# Fitting a minibinder to clathrin heavy chain

Our target is a stretch of clathrin heavy chain from green plants. The site is mostly helical, with exposed hydrophobic side chains interspersed with charged ones.

Here is the target: MYKDAMDLQRKDKLYKDAMETAAQSGESDLALELLQFFTDEKKPECFAACLFTCYELIKPDVALELAWMNGMMEYVMPFVIQFVREYSNKVDNLVQEKKDRANAETTAEEEAKAQAAQANMYASLLPPALPAAPGQGIPPDQMAAYQAAQQQQQMYGGY

And here is the starting binder, with 65 residues and two helices: SRAETEALQNKLEKAAIDFWKAYKEAKKKNGDNPKDPEGRELIDNFLKEMRDLIRQIPKAKLEEL

A model of the two together, with the target as the first chain:
């Protein structure tokens, strides 16, 4: 779908539309194909525009080598410099997301420990024939399900 | 540590700026030859340094937690 649209736009010389289509696709291969086309056609201004339109899809090392082989270093270096300057901020966002996830787990673990301690206190006070109000602690099956859900975080790429 | 993270980020930015400056000097000296060995060495060295620093910054930031 996206490739056919991009190819049609490229053949009709609708280069801005082709760049936007590649960016919307989220596919690095389409962005690189369009970059290669602009270097082959000696269109350095389109090359630069494509770098920034598809900014999140293009790796700076690939872009640099492509520009070097095709004499477009003046057009790639602003993109490379912007990438290295923004990289630390992007990593900060990823680290903060991991920290927030770890803090949530710690808070839930602390709550579970407090409720388990409360349940143990009630168990030591109960007469043998009558259980405490059954809804006052976390049932063991809910604790197991809770811990299983945390283990299922493997679906997010093994942090 | 935070100081380690800032040092790594500064190295990354400086590496990119120093590479570009050195590349322009080599281009003046050797012309627009895409297979120029000096230009290739500059690019290879910068790519190695960029990749190494990019791998170290997330590790240093995670150690701040």
């Amino acid at each position: 779908m996206y490739k056919d649209a991009m190819d049609l736009q490229r053949k009709d010389k609708l280069y801005k539309d082709a760049m936007e289509t590649a960016a919307q696709s989220g596919e690095s291969d389409l962005a690189l194909e369009l970059l290669q086309f602009f270097t082959d056609e000696k269109k350095p201004e389109c090359f630069a525009a494509c770098l920034f339109t598809c900014y999140e899809l293009i790796k700076p090392d690939v872009a640099l080598e492509l520009a070097w082989m095709n004499g477009m270093m003046e057009y790639v270096m602003p993109f490379v410099i912007q990438f290295v300057r923004e990289y630390s901020n992007k990593v900060d966002n990823l680290v903060q997301e991991k920290k927030d996830r770890a803090n949530a787990e710690t808070t839930a673990e602390e709550e579970a420990k407090a409720q388990a301690a409360q349940a143990n206190m009630y168990a030591s006070l109960l007469p043998p024939a009558l259980p405490a109000a059954p809804g006052q602690g976390i049932p063991p099956d809910q604790m197991a399900a809770y811990q299983a859900a945390q283990q299922q975080q493997q679906m997010y790429g093994g942090y | 540590s935070r100081a380690e993270t800032e040092a790594l980020q500064n190295k990354l930015e400086k590496a990119a700026i120093d590479f570009w400056k050195a590349y322009k000097e080599a281009k003046k000296k050797n012309g627009d030859n895409p297979k120029d060995p000096e230009g290739r060495e500059l690019i290879d060295n910068f790519l190695k340094e960029m990749r190494d620093l990019i791998r170290q910054i997330p590790k240093a930031k995670l150690e701040e937690l």

We compare each mutant with the best design so far, which we call the reference. Replacements are always in the binder, and the residues they touch are the target's. Every structure and every change in binding comes from computation, with no measurement to confirm it.

## Around the target's Val84 and Tyr87

We begin with Gln9Met, Leu12Phe and Arg40Lys. Gln9 hydrogen-bonds to the backbone of Val84, Leu12 rests on Val84, and Arg40 forms a salt bridge with Glu65. The predicted loss is large, and the binder cannot be placed reliably. Methionine's inability to donate that hydrogen bond may contribute.

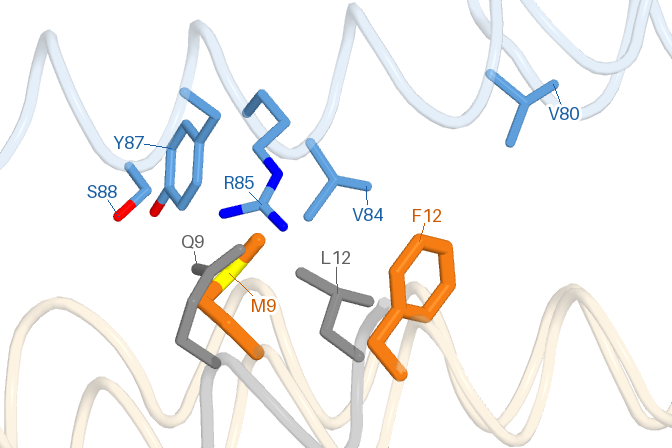
Gln9Met and Leu12Phe near Val84 and Ser88, with old side chains gray, new ones orange and target residues blue. Throughout, dashed lines are the polar contacts of just the one model drawn; the description keeps to bonds found in a majority of the models.

Next come Gly39Gln and Ile54Tyr. Gly39 grazes Trp68, while Ile54 sits against Phe83 and Tyr87, with a backbone hydrogen bond to the latter. This pair is predicted to weaken binding. The binder shifts, and Tyr54 leaves Tyr87 to meet Lys59, Pro60 and Phe83, perhaps because its ring is too bulky for the original seat.

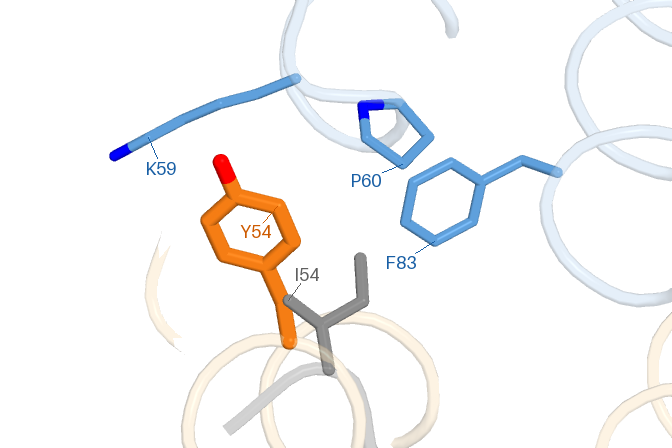
Ile54Tyr beside Lys59, Pro60 and Phe83, with the old binder laid onto the new pose.

Now take Trp20Leu, Asp36Phe and Leu62Tyr. Trp20 covers Met73, Glu74 and Met77, Asp36 brushes Trp68 from a loop, and Leu62 touches Val95. The mutant is predicted to destabilize the complex greatly. No dependable arrangement emerges, but leucine probably cannot cover tryptophan's broad patch.

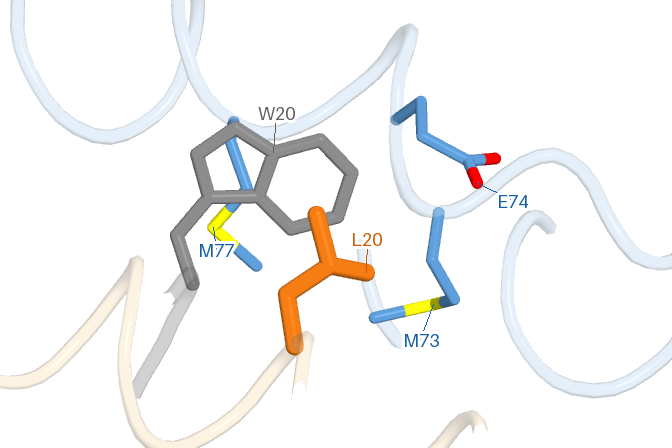
Trp20Leu opposite Met73, Glu74 and Met77.

What about Leu47Ile and Ile54Met, both on the second helix? Leu47 touches Asp61, Leu64 and Glu65, and Ile54 touches Phe83 and Tyr87. We get a large predicted gain, and this becomes the reference. Ile47 lets go of Glu65, Met54 retains its predecessor's contacts, and the binder's Ile43 gains Met73. Flexible methionine may fit the aromatic rings better, though we cannot credit either replacement alone.

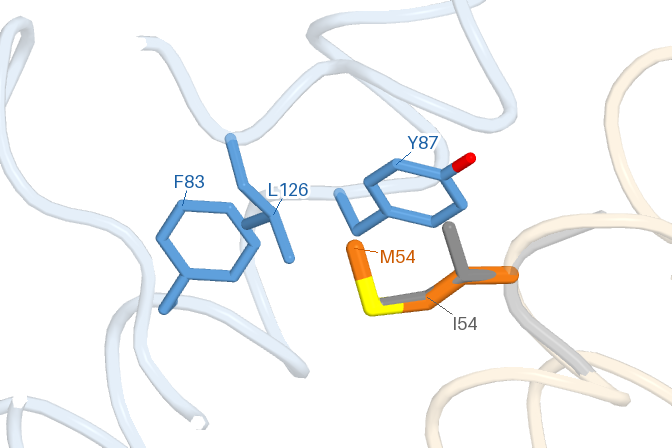
Ile54Met beside Phe83 and Tyr87, with the old binder laid onto the new pose.

From there we try Leu12Tyr, at the Val84 contact, and Ile47Pro, at the contact with Asp61 and Leu64. The mutant is predicted to bind far more weakly, and its position is uncertain. Proline lacks a backbone amide hydrogen and probably disrupts the second helix.

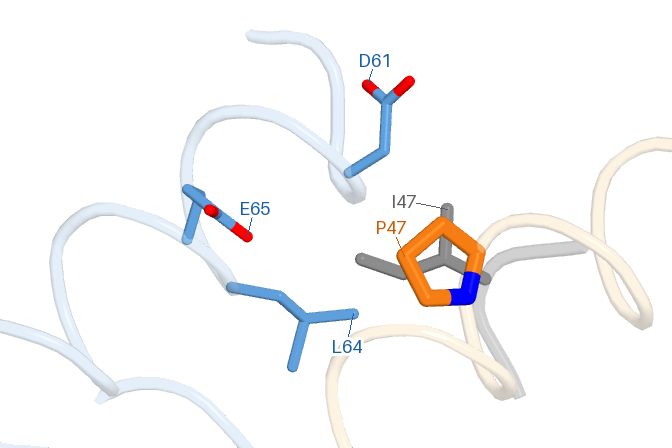
Ile47Pro near Asp61, Leu64 and Glu65, with the mutant laid onto the reference pose.

Consider Asn10Ala, Ile47Leu, Met54Lys and Arg55Lys. Asn10 and Arg55 have no lasting partners, Ile47 meets Asp61 and Leu64, and Met54 meets Phe83 and Tyr87. The set is predicted to be very damaging. Leu47 and Lys54 keep those partners, but the binder's Ile43 loses Leu64 and Met73. One possible cost is putting lysine's charge in a hydrophobic spot.

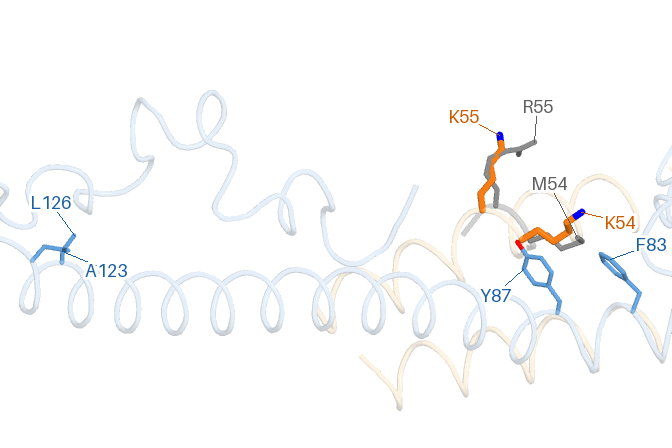
Met54Lys and Arg55Lys near Phe83, Tyr87 and Leu126.

## From the target's Trp68 to Val95

On the first helix, we try Gln9His, Glu13Thr and Tyr23Leu. Gln9 touches Val84 and Ser88, Glu13 lies against Arg85, and Tyr23 spans Trp68 and Met73. A large predicted loss follows, leaving no trustworthy contacts to inspect. Removing the aromatic ring beside Trp68 may be part of it.

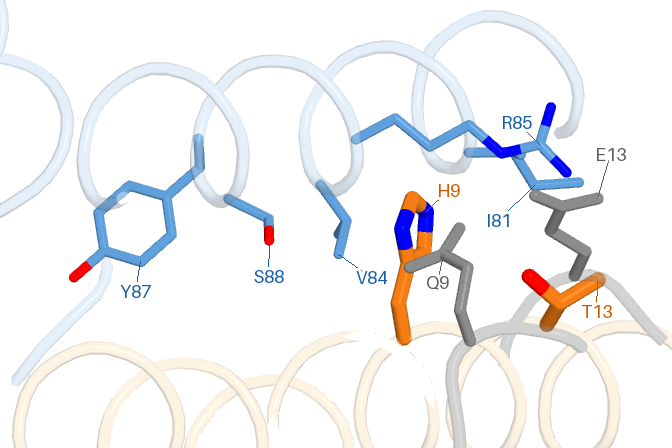
Gln9His and Glu13Thr near Val84, Arg85 and Ser88.

Trp20Leu, Met54Val and Leu62Ser change the residues facing the Met73 patch, the Phe83–Tyr87 pair and Val95, respectively. Together they are predicted to weaken binding sharply, and the binder finds no convincing seat. All three side chains shrink, so lost hydrophobic coverage is a plausible reason.

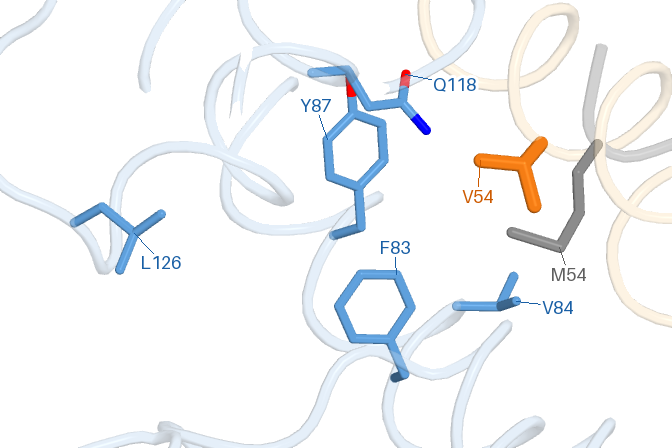
Met54Val beside Phe83, Val84 and Tyr87.

Now we combine Lys35Pro, Arg40Lys, Arg51Ile and Lys61Arg. Lys35 skims Trp68, and the others form salt bridges with Glu65, Asp61 and Asp92, respectively. This is predicted to destabilize the complex substantially. Pro35 settles against Trp68 and Arg61 still pairs with Asp92, but the bridges at positions 40 and 51 disappear. Their loss may outweigh a new one between the binder's Glu13 and the target's Arg85.

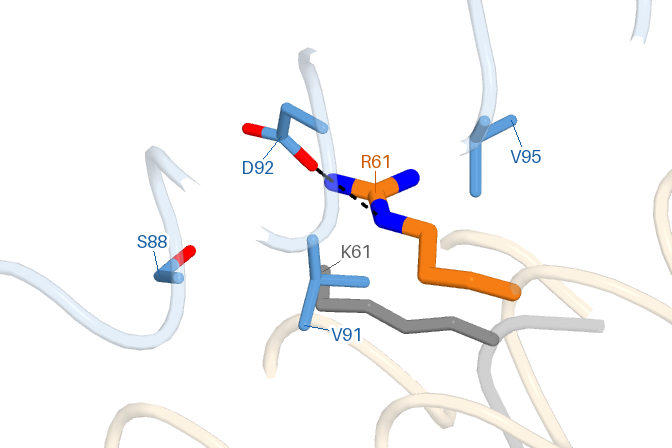
Lys61Arg near Val91, Asp92 and Val95.

In the next mutant we have Asp36Glu, Arg40Lys and Met54Arg. Asp36 hardly reaches Trp68, Arg40 pairs with Glu65, and Met54 lies on Phe83 and Tyr87. The predicted loss is large, with no reliable binding geometry. Charge at position 54 is again a suspect, as is the shorter reach of Lys40.

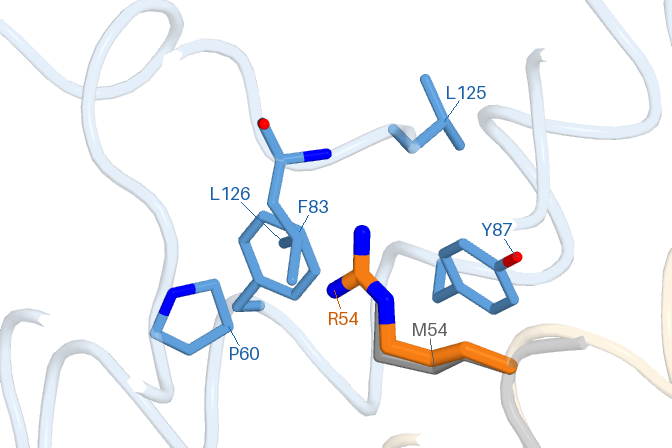
Met54Arg near Phe83 and Tyr87, with the mutant laid onto the reference pose.

What about Glu13Leu, Ile57Leu and Lys61Ala? Glu13 touches Arg85 and Ile57 touches Tyr87, while Lys61 hydrogen-bonds to Ser88, rests on Val91 and pairs with Asp92. The mutant is predicted to bind more tightly and becomes the reference. Both leucines keep the old partners, and Ala61 makes little contact. The binder's Gln9 trades its hydrogen bond with Val84 for one with Asp92, which may compensate for the missing lysine.

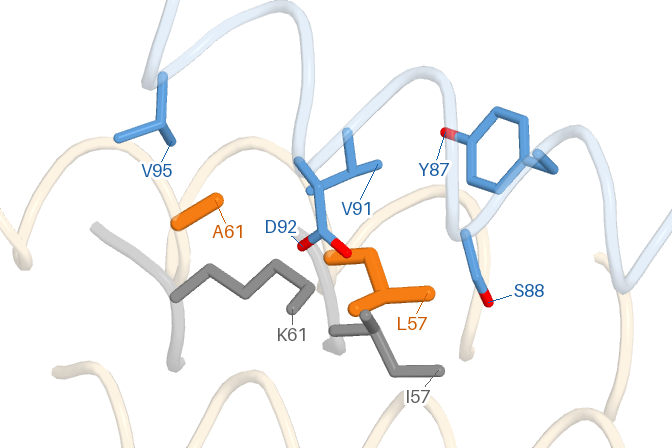
Lys61Ala and Ile57Leu near Tyr87, Val91 and Asp92.

## Around the target's Leu64 and Asp61

We turn to Leu12Val, Asn33Glu, Ile43Trp and Ala61Leu. Leu12 touches Val84, Ile43 nestles among Leu64, Trp68 and Met73, and Asn33 and Ala61 only graze the target. The combination is predicted to be highly damaging, and the binder's placement is unresolved. Tryptophan may overfill the space at position 43.

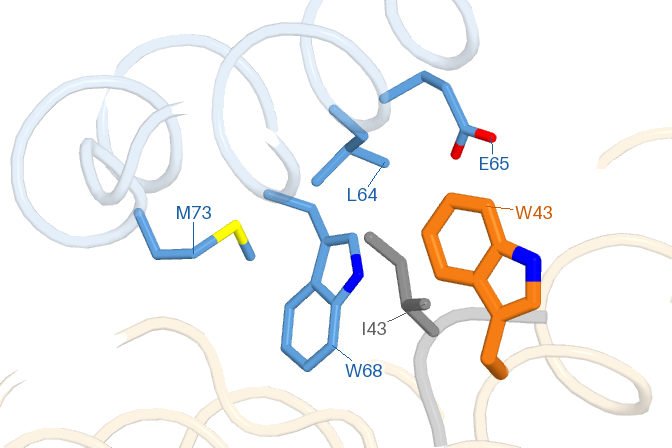
Ile43Trp among Leu64, Trp68 and Met73, with the mutant laid onto the reference pose.

Next are Gln9Tyr, Tyr23Phe, Gly39Tyr and Met50Phe. Gln9 now hydrogen-bonds to Asp92 and the backbone of Ser88, Tyr23 and Gly39 border Trp68, and Met50 touches Pro60 and Asp61. This mutant is predicted to bind much more weakly, without a clear orientation. Three added rings could crowd the interface.

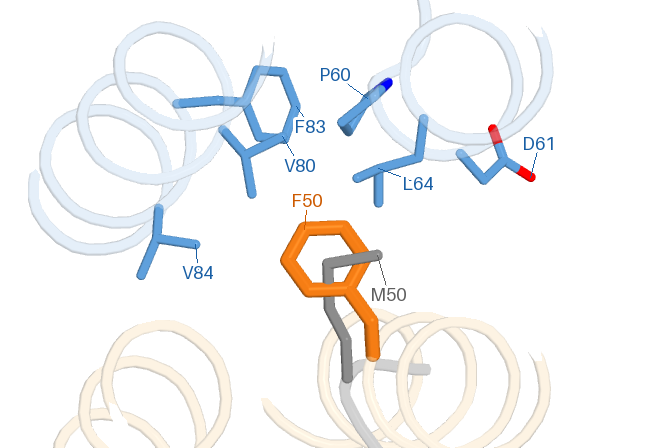
Met50Phe near Pro60, Asp61 and Leu64.

Now take Ile43Leu, Phe46Tyr, Arg51Tyr and Lys59Gln. Ile43 touches Leu64, Trp68 and Met73, Phe46 touches Leu64 and Val80, Arg51 pairs with Asp61, and the binder's Lys59 has no regular partner. The set is predicted to stabilize the complex, so it is our new reference. Leu43 gives up Met73, Tyr46 keeps both partners, Tyr51 hydrogen-bonds to Asp61, and the binder's Met50 moves from Asp61 to Val84. Tyrosine may supply the polar partner Asp61 needs while methionine finds a more hydrophobic neighbor.

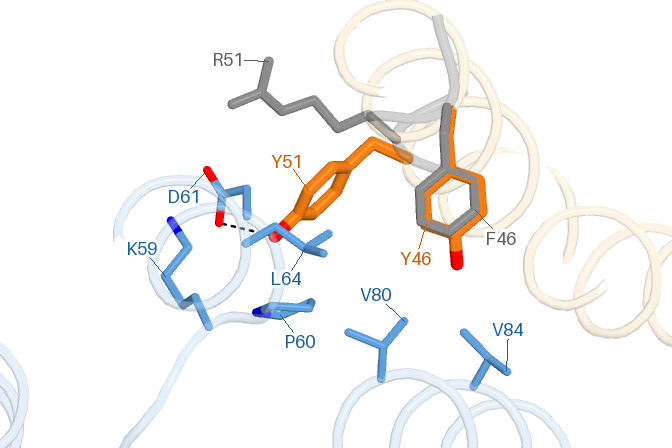
Arg51Tyr and Phe46Tyr near Asp61, Leu64 and Val80.

## The target's Met73 and Asp92 patches

Consider Tyr23Phe with Ala61Lys. Tyr23 lies across Trp68 and Met73, and Ala61 just brushes Val91 and Val95. The result is a predicted loss. Yet Phe23 keeps both partners and Lys61 restores the Asp92 salt bridge, so the contacts do not explain it.

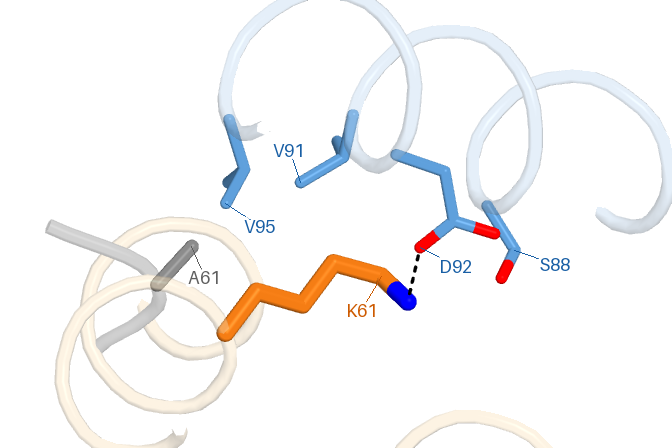
Ala61Lys near Val91, Asp92 and Val95.

Then we try Gln9Asn, Leu12Val, Trp20Tyr and Tyr23Val. Gln9 engages Ser88 and Asp92, Leu12 meets Val84, and the two aromatics together cover Trp68, Met73, Glu74 and Met77. These replacements are predicted to weaken binding greatly. The binder shifts, Asn9 loses Asp92, Tyr20 keeps only Met73, and Val23 keeps only Trp68. The smaller side chains apparently lack the reach.

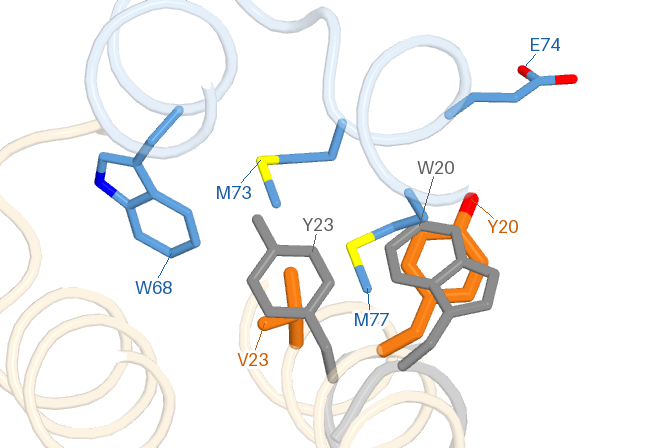
Trp20Tyr and Tyr23Val opposite Trp68, Met73, Glu74 and Met77.

## The whole interface

Our best design carries Glu13Leu, Ile43Leu, Phe46Tyr, Leu47Ile, Arg51Tyr, Ile54Met, Ile57Leu, Lys59Gln and Lys61Ala. It is predicted to bind far more tightly than the starting binder, and its interface is modelled with confidence.

Here is its sequence: SRAETEALQNKLLKAAIDFWKAYKEAKKKNGDNPKDPEGRELLDNYIKEMYDLMRQLPQAALEEL

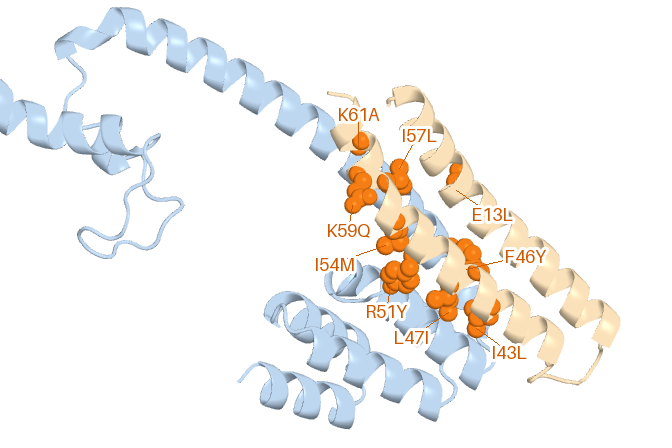
The final complex, with the target pale blue, the binder pale orange and side chains that differ from the start as orange spheres.

So what does this target want? Replacements always came in groups, so preferences at single positions are inferences. On the binder's first helix, the predictions favor keeping the large aromatics Trp20 and Tyr23 around the target's Met73, leucine at 12 against Val84, and glutamine at 9 to hydrogen-bond with Ser88 and Asp92.

On the second helix, they favor medium aliphatic side chains at 43 and 47 and an aromatic at 46, all around the target's Leu64, with flexible, uncharged methionine at 54 against Phe83 and Tyr87. The target's acids seem to suit polar partners, such as Arg40 for Glu65 and Tyr51 for Asp61. A salt bridge is not always needed, since the best design has just alanine at 61.

The predictions argue against proline within the second helix, against a charged, aromatic or smaller residue at 54, against bulky rings at 12, 43 or 50, and against shrinking the aromatics at 20 and 23.